The target is an archaeal NIPSNAP domain-containing protein, possibly a single domain of it: MAMYMLYKTTAKSSKEMDDLRVQFQEIYKRHNVDIVGFWTNADAEKEFFYMSRYENEGDYKRKVEELHSDEEYKRLTSKVKEARMDFQSTRLIPKWVAE

The starting antibody Fv, numbered sequentially along each chain: VH: EVQLQQSGAELVKPGASVKLSCTASGFFDNDSIFHWVKQRPEQGLEWIGRIISEADLVKYDPKFQGKATITADTSSNTAYLQLSSLTSEDTAVYYCARESYRFYWGQGTTLTVSS VL: DIVLTQSQKFMSTSVGDRVSVTCKASQNVSSAVAWYQQKPGQSPKALIYSASDRLSGVPDRFTGSGSGTDFTLTISNVQSEDLAEYFCQQDYGNSYTFGGGTKLEIK

Folding the sequences together gives this model.
């Protein structure tokens, strides 16, 4: 069963968060993390949303383990945690997903 | 205000089990990694393990596998440390720590194992 | 298993002095080292992360340096409130270990 993680974060600086997001792209690519999209709130430029897709819970757990063993991921995660004002993650199970 | 509140001191007999708790408050995020650390008097800090709450992923130091069980309840921002088959070697202060951009430490829980 | 060694268990100094607490890793841990201060009867307090990044609210007199296997916490202009035990900690990969600690005494 496919599994999705929806992330919401509020950045201290939109530019800083965008710069950090770009740096994460190579890390996600080398671990085959499927990033569905990255969005900003149209009415609040410092609010960001992004979503990752996993084939199942096992795939999710394996990729979390890989990311937390990746030294660049850990370094950038520490930086992004300093650059943000909040962070929420929501586990989503598909009820219906358009093709 | 960020706080980690740990459960109260425990006095238990050898052979029993105990479950310690650690509740985080004042954090504006629900992405949490909880660590447990043991400290005996005049000894250093020993890392027991950590849990990545959202993924329910636990890792232990090999010395504590079979002794310690770490769990978490993400909805209440609470982590637990269960210690089994207690002996006098388990008498210590146990700290929880929440990893954000740095470790935020709880106040510690004193466990005394005595017959 | 990555061992962190703090070769000096005790150090004695005077207010105004400069002291250096050392930490040696059994293998390369890049810059994945943090430093903690623990005063008697208190929980540890983070001072430095990533070998040299001082946390907000930590006085400038605390400086971290090093990479690879050799790390140093330097306290310049030591104050009486710096009486504490100091620990290094590594988090390289999925490994977490602490050094044995160095107790700093102030004359």
């Amino acid at each position: 069963m496919a599994m999705y993680m929806l992330y919401k974060t509020t950045a201290k600086s939109s530019k800083e968060m965008d710069d950090l997001r770009v740096q994460f792209q190579e890390i996600y690519k080398r671990h085959n993390v499927d990033i569905v999209g990255f969005w900003t709130n149209a009415d609040a430029e410092k609010e960001f949303f992004y979503m990752s897709r996993y084939e199942n819970e096992g795939d999710y757990k394996r990729k979390v383990e890989e990311l937390h063993s990746d030294e660049e991921y850990k370094r950038l995660t520490s930086k992004v945690k300093e650059a943000r004002m909040d962070f929420q993650s929501t586990r989503l199970i598909p009820k219906w997903v358009a093709e | 205000e960020v706080q980690l509140q740990q459960s109260g001191a425990e006095l238990v007999k050898p052979g029993a089990s105990v479950k310690l708790s650690c509740t985080a408050s004042g954090f504006f995020d629900n992405d949490s990694i909880f660590h447990w650390v043991k400290q005996r008097p005049e000894q250093g800090l020993e890392w027991i393990g950590r849990i990545i709450s959202e993924a329910d992923l636990v890792k232990y130091d090999p010395k504590f596998q079979g002794k310690a069980t770490i769990t978490a309840d993400t909805s209440s921002n609470t982590a637990y440390l269960q210690l089994s088959s207690l002996t006098s070697e388990d008498t210590a202060v146990y700290y929880c720590a929440r990893e954000s951009y740095r470790f935020y430490w709880g106040q510690g829980t004193t466990l005394t194992v005595s017959s | 298993d990555i061992v962190l060694t703090q070769s000096q268990k005790f150090m004695s100094t005077s207010v105004g002095d400069r002291v250096s607490v050392t930490c040696k890793a059994s293998q390369n841990v890049s810059s994945a080292v943090a430093w903690y201060q623990q005063k008697p009867g208190q929980s540890p307090k983070a001072l430095i992360y990533s070998a040299s990044d001082r946390l907000s609210g930590v006085p400038d007199r605390f400086t971290g340096s090093g990479s690879g296997t050799d790390f140093t916490l330097t306290i310049s202009n030591v104050q009486s409130e710096d009486l504490a035990e100091y620990f290094c900690q590594q988090d390289y990969g999925n490994s977490y270990t602490f050094g044995g600690g160095t107790k700093l005494e102030i004359k």

Everything said here about binding, structures and outcomes alike, comes from computational prediction rather than measurement.

H:L57F, in CDR-H2, scores far below the starting design, which remains the incumbent. The leucine rests against V64 and E65 on a target helix (H: and L: mark the binder's heavy and light chains, and target residues have no prefix). With phenylalanine, the prediction settles on no reliable arrangement. The ring may be too bulky for this spot, but there are no dependable new contacts to confirm it.

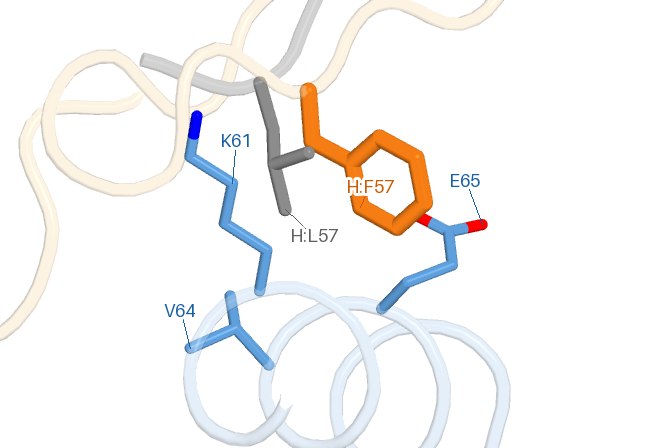
H:L57F beside target K61, V64 and E65, with the old side chain in gray, the new one in orange and target residues in blue. Throughout, dashed lines are the polar contacts of just the one model drawn; the discussion ignores those that don't recur across predictions.

H:F28T, in CDR-H1, scores above the starting design and becomes the incumbent. The phenylalanine simply leans on D86 in a target strand. Threonine keeps that contact, hydrogen-bonds to the M85 backbone and pairs its own backbone with that of F87. Elsewhere, H:E54 comes to touch M5. A small, β-branched polar residue probably helps the loop lie alongside the strand.

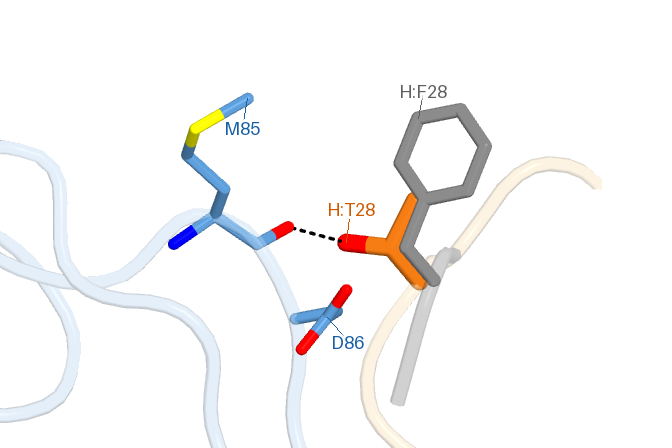
H:F28T with target M85 and D86.

L:Y92D, in CDR-L3, scores below the incumbent and is dropped. The tyrosine lies against E71, whereas aspartate finds no stable partner, perhaps because it is short and shares the glutamate's charge. Salt bridges form from H:K59 to E65 and from L:D91 to K74. However, H:D29 loses its hydrogen bond to the F87 backbone, H:D31 its salt bridge to R84, and H:E54 its contact with M5.

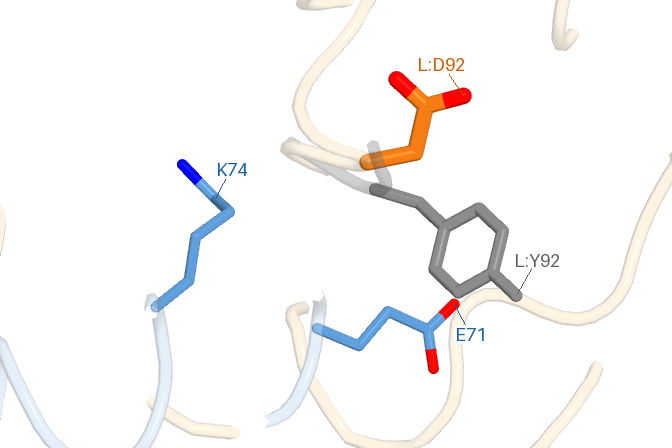
L:Y92D with target E71 and K74.

The framework mutation L:Y49N scores level with the incumbent and is not kept. The tyrosine hydrogen-bonds to E82, while the shorter asparagine makes no lasting contact. The H:D29 bond to the F87 backbone and the H:Y101 contact with S78 also disappear. The bond to E82 therefore seems dispensable.

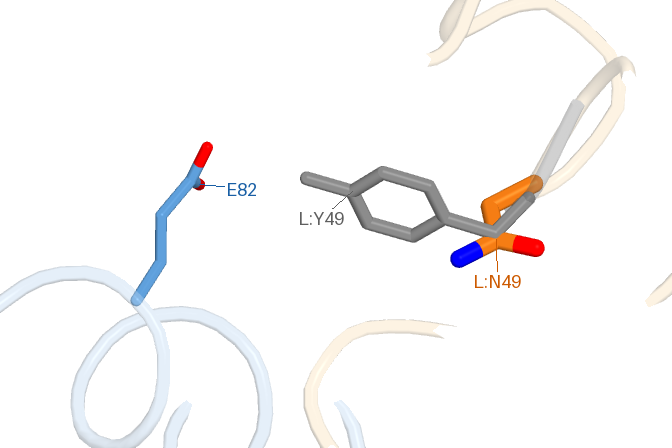
L:Y49N with target E82.

The CDR-H1 mutant H:D31G+H:I33L scores below the incumbent, and neither mutation is retained. Glycine gives up the aspartate's salt bridge to R84 and its contact with F87, while either residue at H:33 only grazes target H68. The backbone pairing of H:T28 with F87 and the H:E54 contact with M5 go too. A loop loosened by glycine is a plausible cause, though the two mutations are not tested separately.

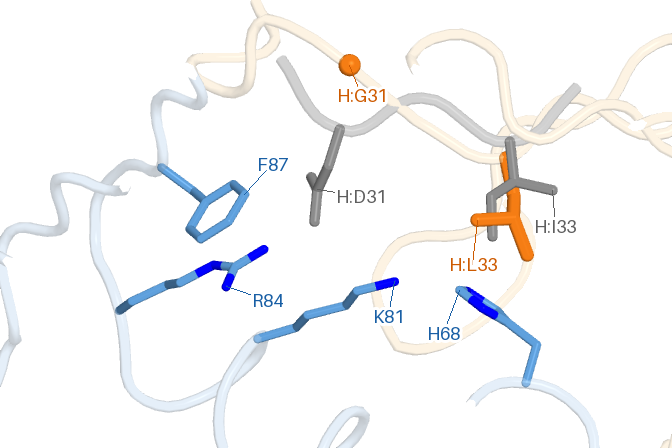
H:D31G+H:I33L with target H68, K81, R84 and F87.

With H:N30S, also in CDR-H1, the design scores about the same, so the incumbent stands. Serine preserves the backbone pairing with F87 and the hydrogen bond to the S89 backbone. It trades the asparagine's contact with Q88 for a further bond to the F87 backbone, and H:E54 leaves M5. Bonding along the strand appears to matter more than which small polar residue supplies it.

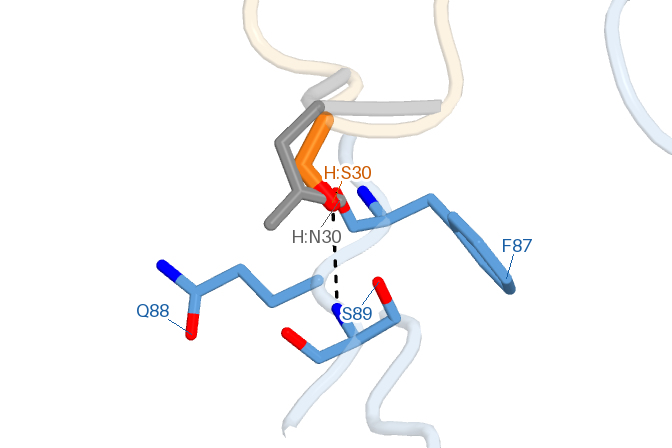
H:N30S with target F87, Q88 and S89.

H:Y101H, in CDR-H3, scores on a par with the incumbent and is set aside. The tyrosine covers S78, K81 and E82 on a target helix. Histidine stays against K81, loses S78 and hydrogen-bonds to E82, while L:Y49 gives up its own bond to that glutamate. The exchanges may roughly cancel.

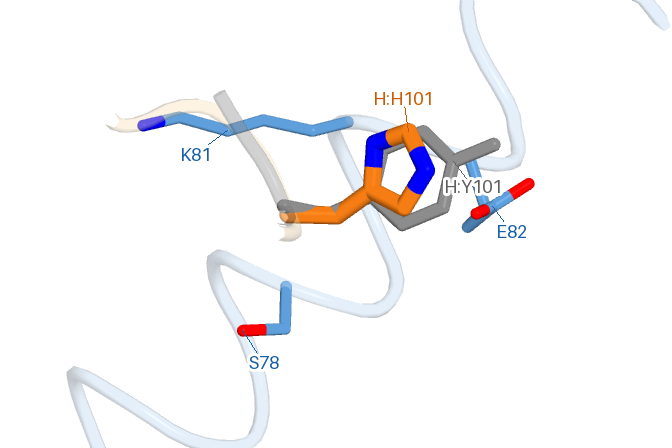
H:Y101H with target S78, K81 and E82.

H:L57V scores level with the incumbent, which keeps its leucine. Both side chains sit against K61, V64 and E65, so the smaller one covers the same patch of helix. Together with the phenylalanine result, this suggests a site that accepts a modest aliphatic group but has little room for a large ring.

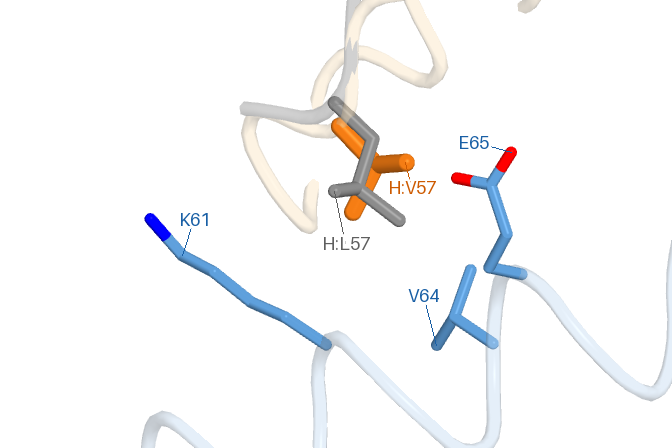
H:L57V with target K61, V64 and E65.

H:F34Y+H:Y101P scores above the incumbent and replaces it, with H:F28T carried along. Neither residue at H:34, in CDR-H1, holds a contact with the target. Proline at H:101 meets S78, K81 and E82 as tyrosine does, and L:Y49 shifts from bonding with E82 to resting on S78. Proline may stiffen CDR-H3, or the new tyrosine may support CDR-H1 from within, but the gain cannot be assigned to either alone.

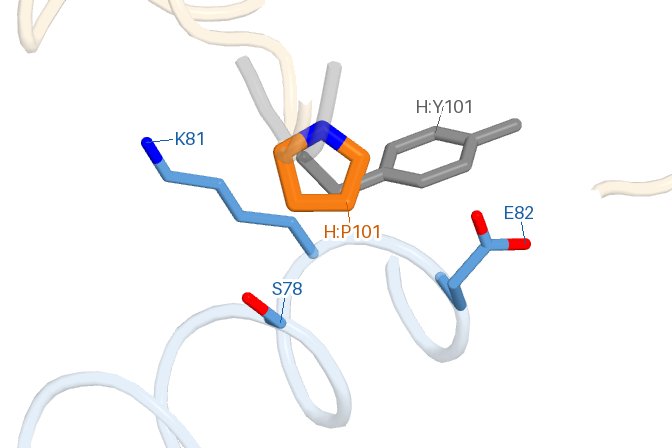
H:Y101P with target S78, K81 and E82.

H:R50Q, in CDR-H2, scores below the new incumbent and is discarded. The arginine forms a salt bridge with E65, whereas the shorter, neutral glutamine has no consistent target partner. No other contact changes, so the missing charge pair is the likely reason.

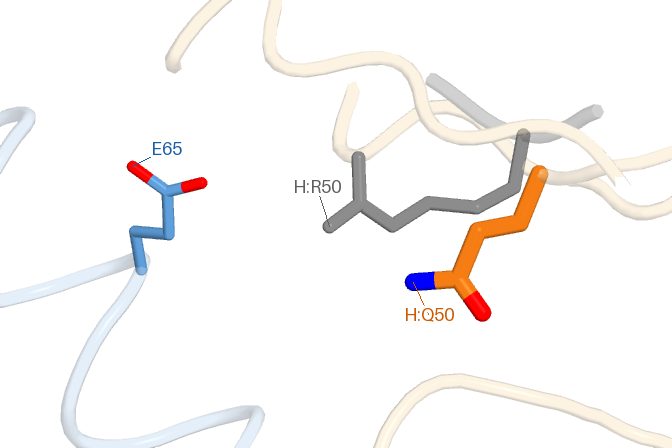
H:R50Q with target E65.

The CDR-H2 charge reversal H:E54R scores about even with the incumbent and is not adopted. The glutamate hydrogen-bonds to S89 and, through its backbone, to R91; arginine bonds to Y60 instead. H:D31 gains contact and a salt bridge with K81, and L:D53 pairs with K79. Meanwhile H:D29 lets go of F87, and H:N30 loses its bond to the S89 backbone. Gains on the helices seem to offset losses along the strand.

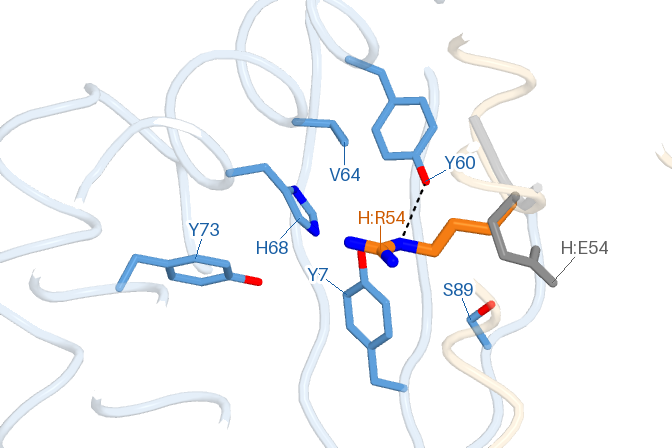
H:E54R with target Y7, Y60, V64, H68, Y73 and S89.

L:Y49S scores neither clearly above nor below the incumbent, and the tyrosine stays. The ring now rests on S78, a contact that serine does not maintain. As with asparagine, removing it has no evident cost, which suggests a peripheral role for this framework position.

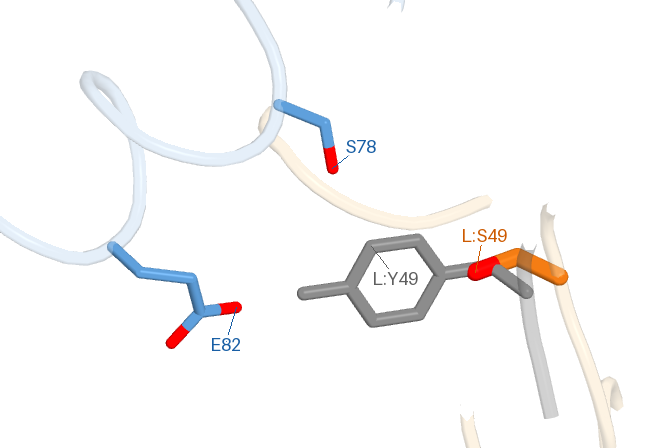
L:Y49S with target S78 and E82.

H:D31P scores far below the incumbent and is rejected. The aspartate pairs with R84 and touches F87, whereas proline lies against target H68. Its neighbours rearrange: H:T28 loses its bonds to the M85 and F87 backbones, H:D29 swaps R84 for K81 as its salt-bridge partner, and H:N30 settles against F87. Proline restricts the backbone and lacks an amide hydrogen, so it probably bends CDR-H1 out of the shape that matches the strand.

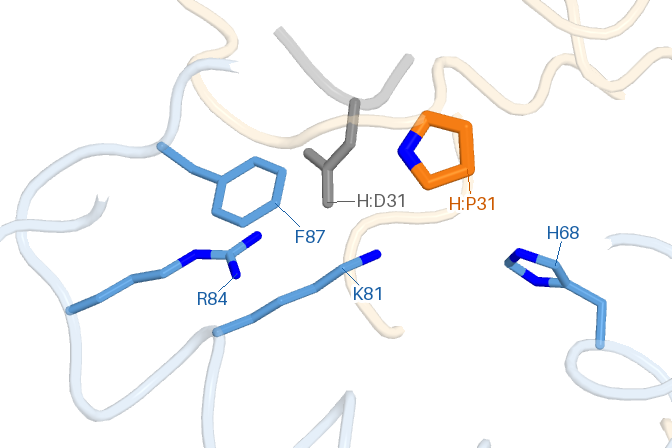
H:D31P with target H68, K81, R84 and F87.

The mutant H:E54K scores level with the incumbent, which is unchanged. Lysine replaces the glutamate's bonds to S89 and R91 with a bond to the S89 backbone. L:D53 gains a salt bridge to K79, L:D91 comes near the like-charged E71, and H:D31 loses its salt bridge to R84. Either charge seems acceptable at H:54. The result also suggests that the H:D31 salt bridge alone does not explain why replacing that residue is costly.

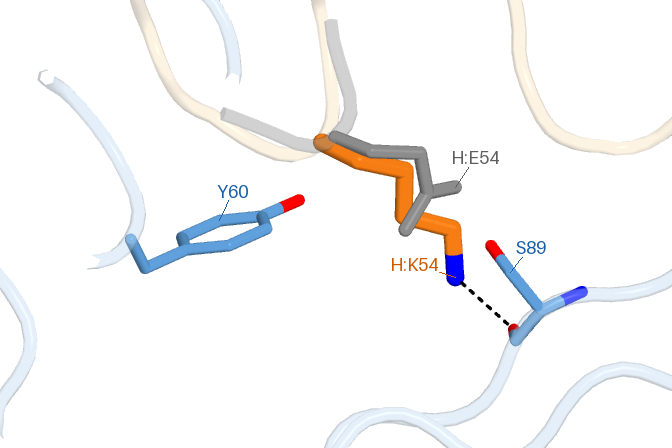
H:E54K with target Y60 and S89.

L:Y49M scores much the same as the incumbent and is not carried forward. Methionine, though long and hydrophobic, does not hold the tyrosine's contact with S78. Asparagine, serine and methionine all disengage without a clear penalty, so this side chain probably adds little to predicted binding.

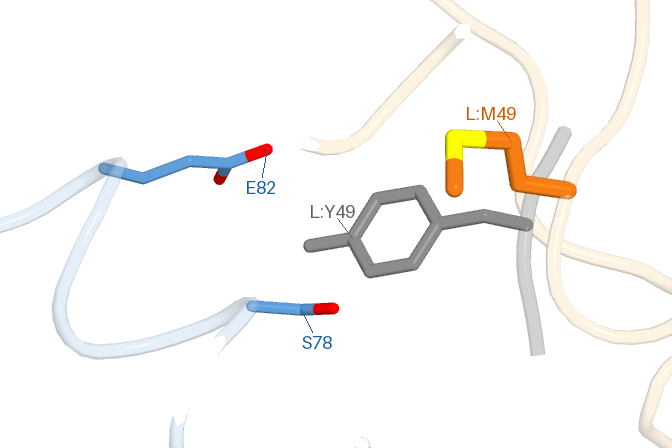
L:Y49M with target S78 and E82.

H:D29Y, in CDR-H1, scores far below the incumbent and is dropped. The aspartate forms a salt bridge with R84, touches F87 and hydrogen-bonds to its backbone. Tyrosine lies against D86 and F87 with none of those polar links. Across the interface, L:G93 loses its backbone bond to K74 and L:N94 its bond to S69. The large neutral ring may both remove a charge pair and shift the whole Fv.

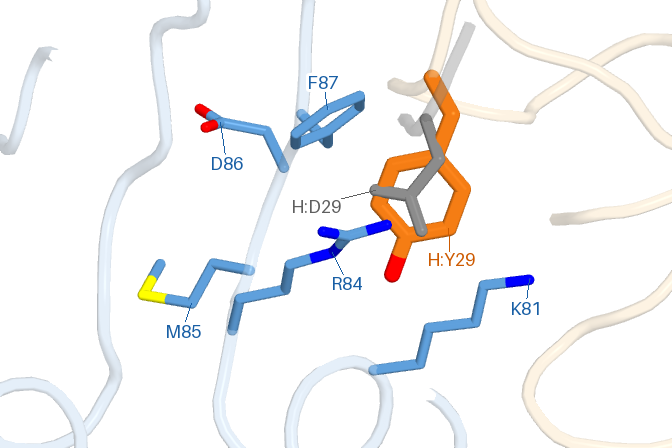
H:D29Y with target K81, R84, M85, D86 and F87.

H:S32A, in CDR-H1, scores above the incumbent and takes its place. Neither serine nor alanine makes a persistent target contact, and nothing changes elsewhere, so the contacts do not explain the gain. An effect on the loop's own conformation is possible.

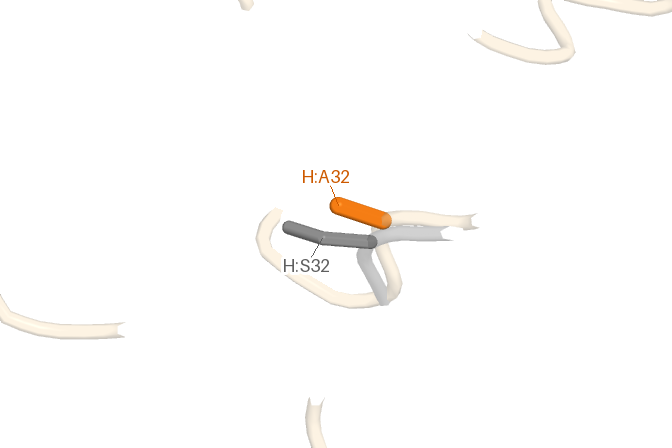
H:S32A, with no target residue near enough to draw.

H:N30D+H:F103L scores level with that incumbent, and neither mutation is kept. Aspartate reproduces the asparagine's backbone pairing with F87, contact with Q88 and bond to the S89 backbone. At H:103, in CDR-H3, neither residue engages the target steadily. H:D31 gains a salt bridge to K81 while H:D29 loses its bond to the F87 backbone, leaving a broadly similar interface.

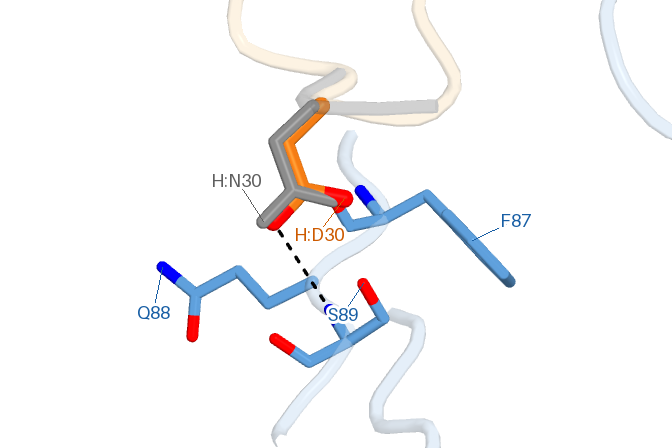
H:N30D with target F87, Q88 and S89.

The best design overall is H:F28T+H:S32A+H:F34Y+H:Y101P. It scores far above the starting design, and its interface is predicted with confidence.

Its sequence: VH: EVQLQQSGAELVKPGASVKLSCTASGFTDNDAIYHWVKQRPEQGLEWIGRIISEADLVKYDPKFQGKATITADTSSNTAYLQLSSLTSEDTAVYYCARESPRFYWGQGTTLTVSS VL: DIVLTQSQKFMSTSVGDRVSVTCKASQNVSSAVAWYQQKPGQSPKALIYSASDRLSGVPDRFTGSGSGTDFTLTISNVQSEDLAEYFCQQDYGNSYTFGGGTKLEIK

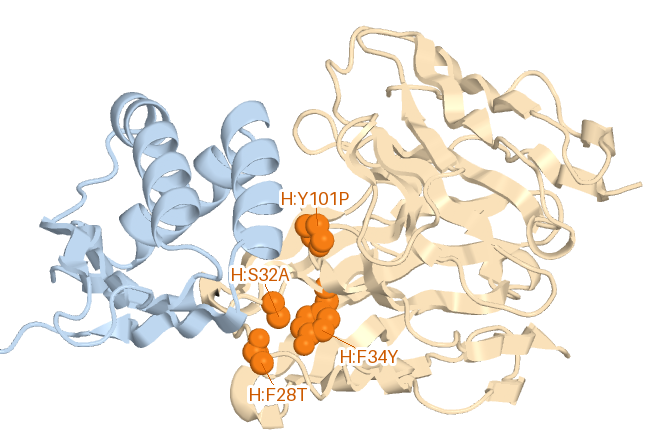
The final complex, with the target in pale blue, the binder in pale orange and the side chains that differ from the start as orange spheres.

The predictions favor a binder whose CDR-H1 runs along the target strand from M85 to S89, using small polar residues to bond with its backbone. Threonine suits H:28 better than phenylalanine. Aspartates are favored at H:29 and H:31, where they pair with R84 and lie against F87. Asparagine, serine and aspartate all maintain the strand pairing at H:30, and alanine is preferred to serine at H:32 despite having no steady target contact.

On the helices, the predictions favor a modest aliphatic residue, leucine or valine, at H:57, which joins H:I52 and H:A55 around V64. Arginine is preferred to glutamine at H:50, although its salt bridge to E65 is not among the final design's main contacts. H:P101 sits against S78 and K81 and is favored in combination with H:Y34, while H:E99 pairs with K81. CDR-L3 adds L:Y92 against E71 and hydrogen bonds to S69, E71 and K74. There is latitude at L:49, and H:54 accepts either charge.

The changes predicted to weaken binding most are large aromatic rings at H:29 or H:57 and proline at H:31. Aspartate at L:92 is also disfavored, as is glycine at H:31 together with leucine at H:33.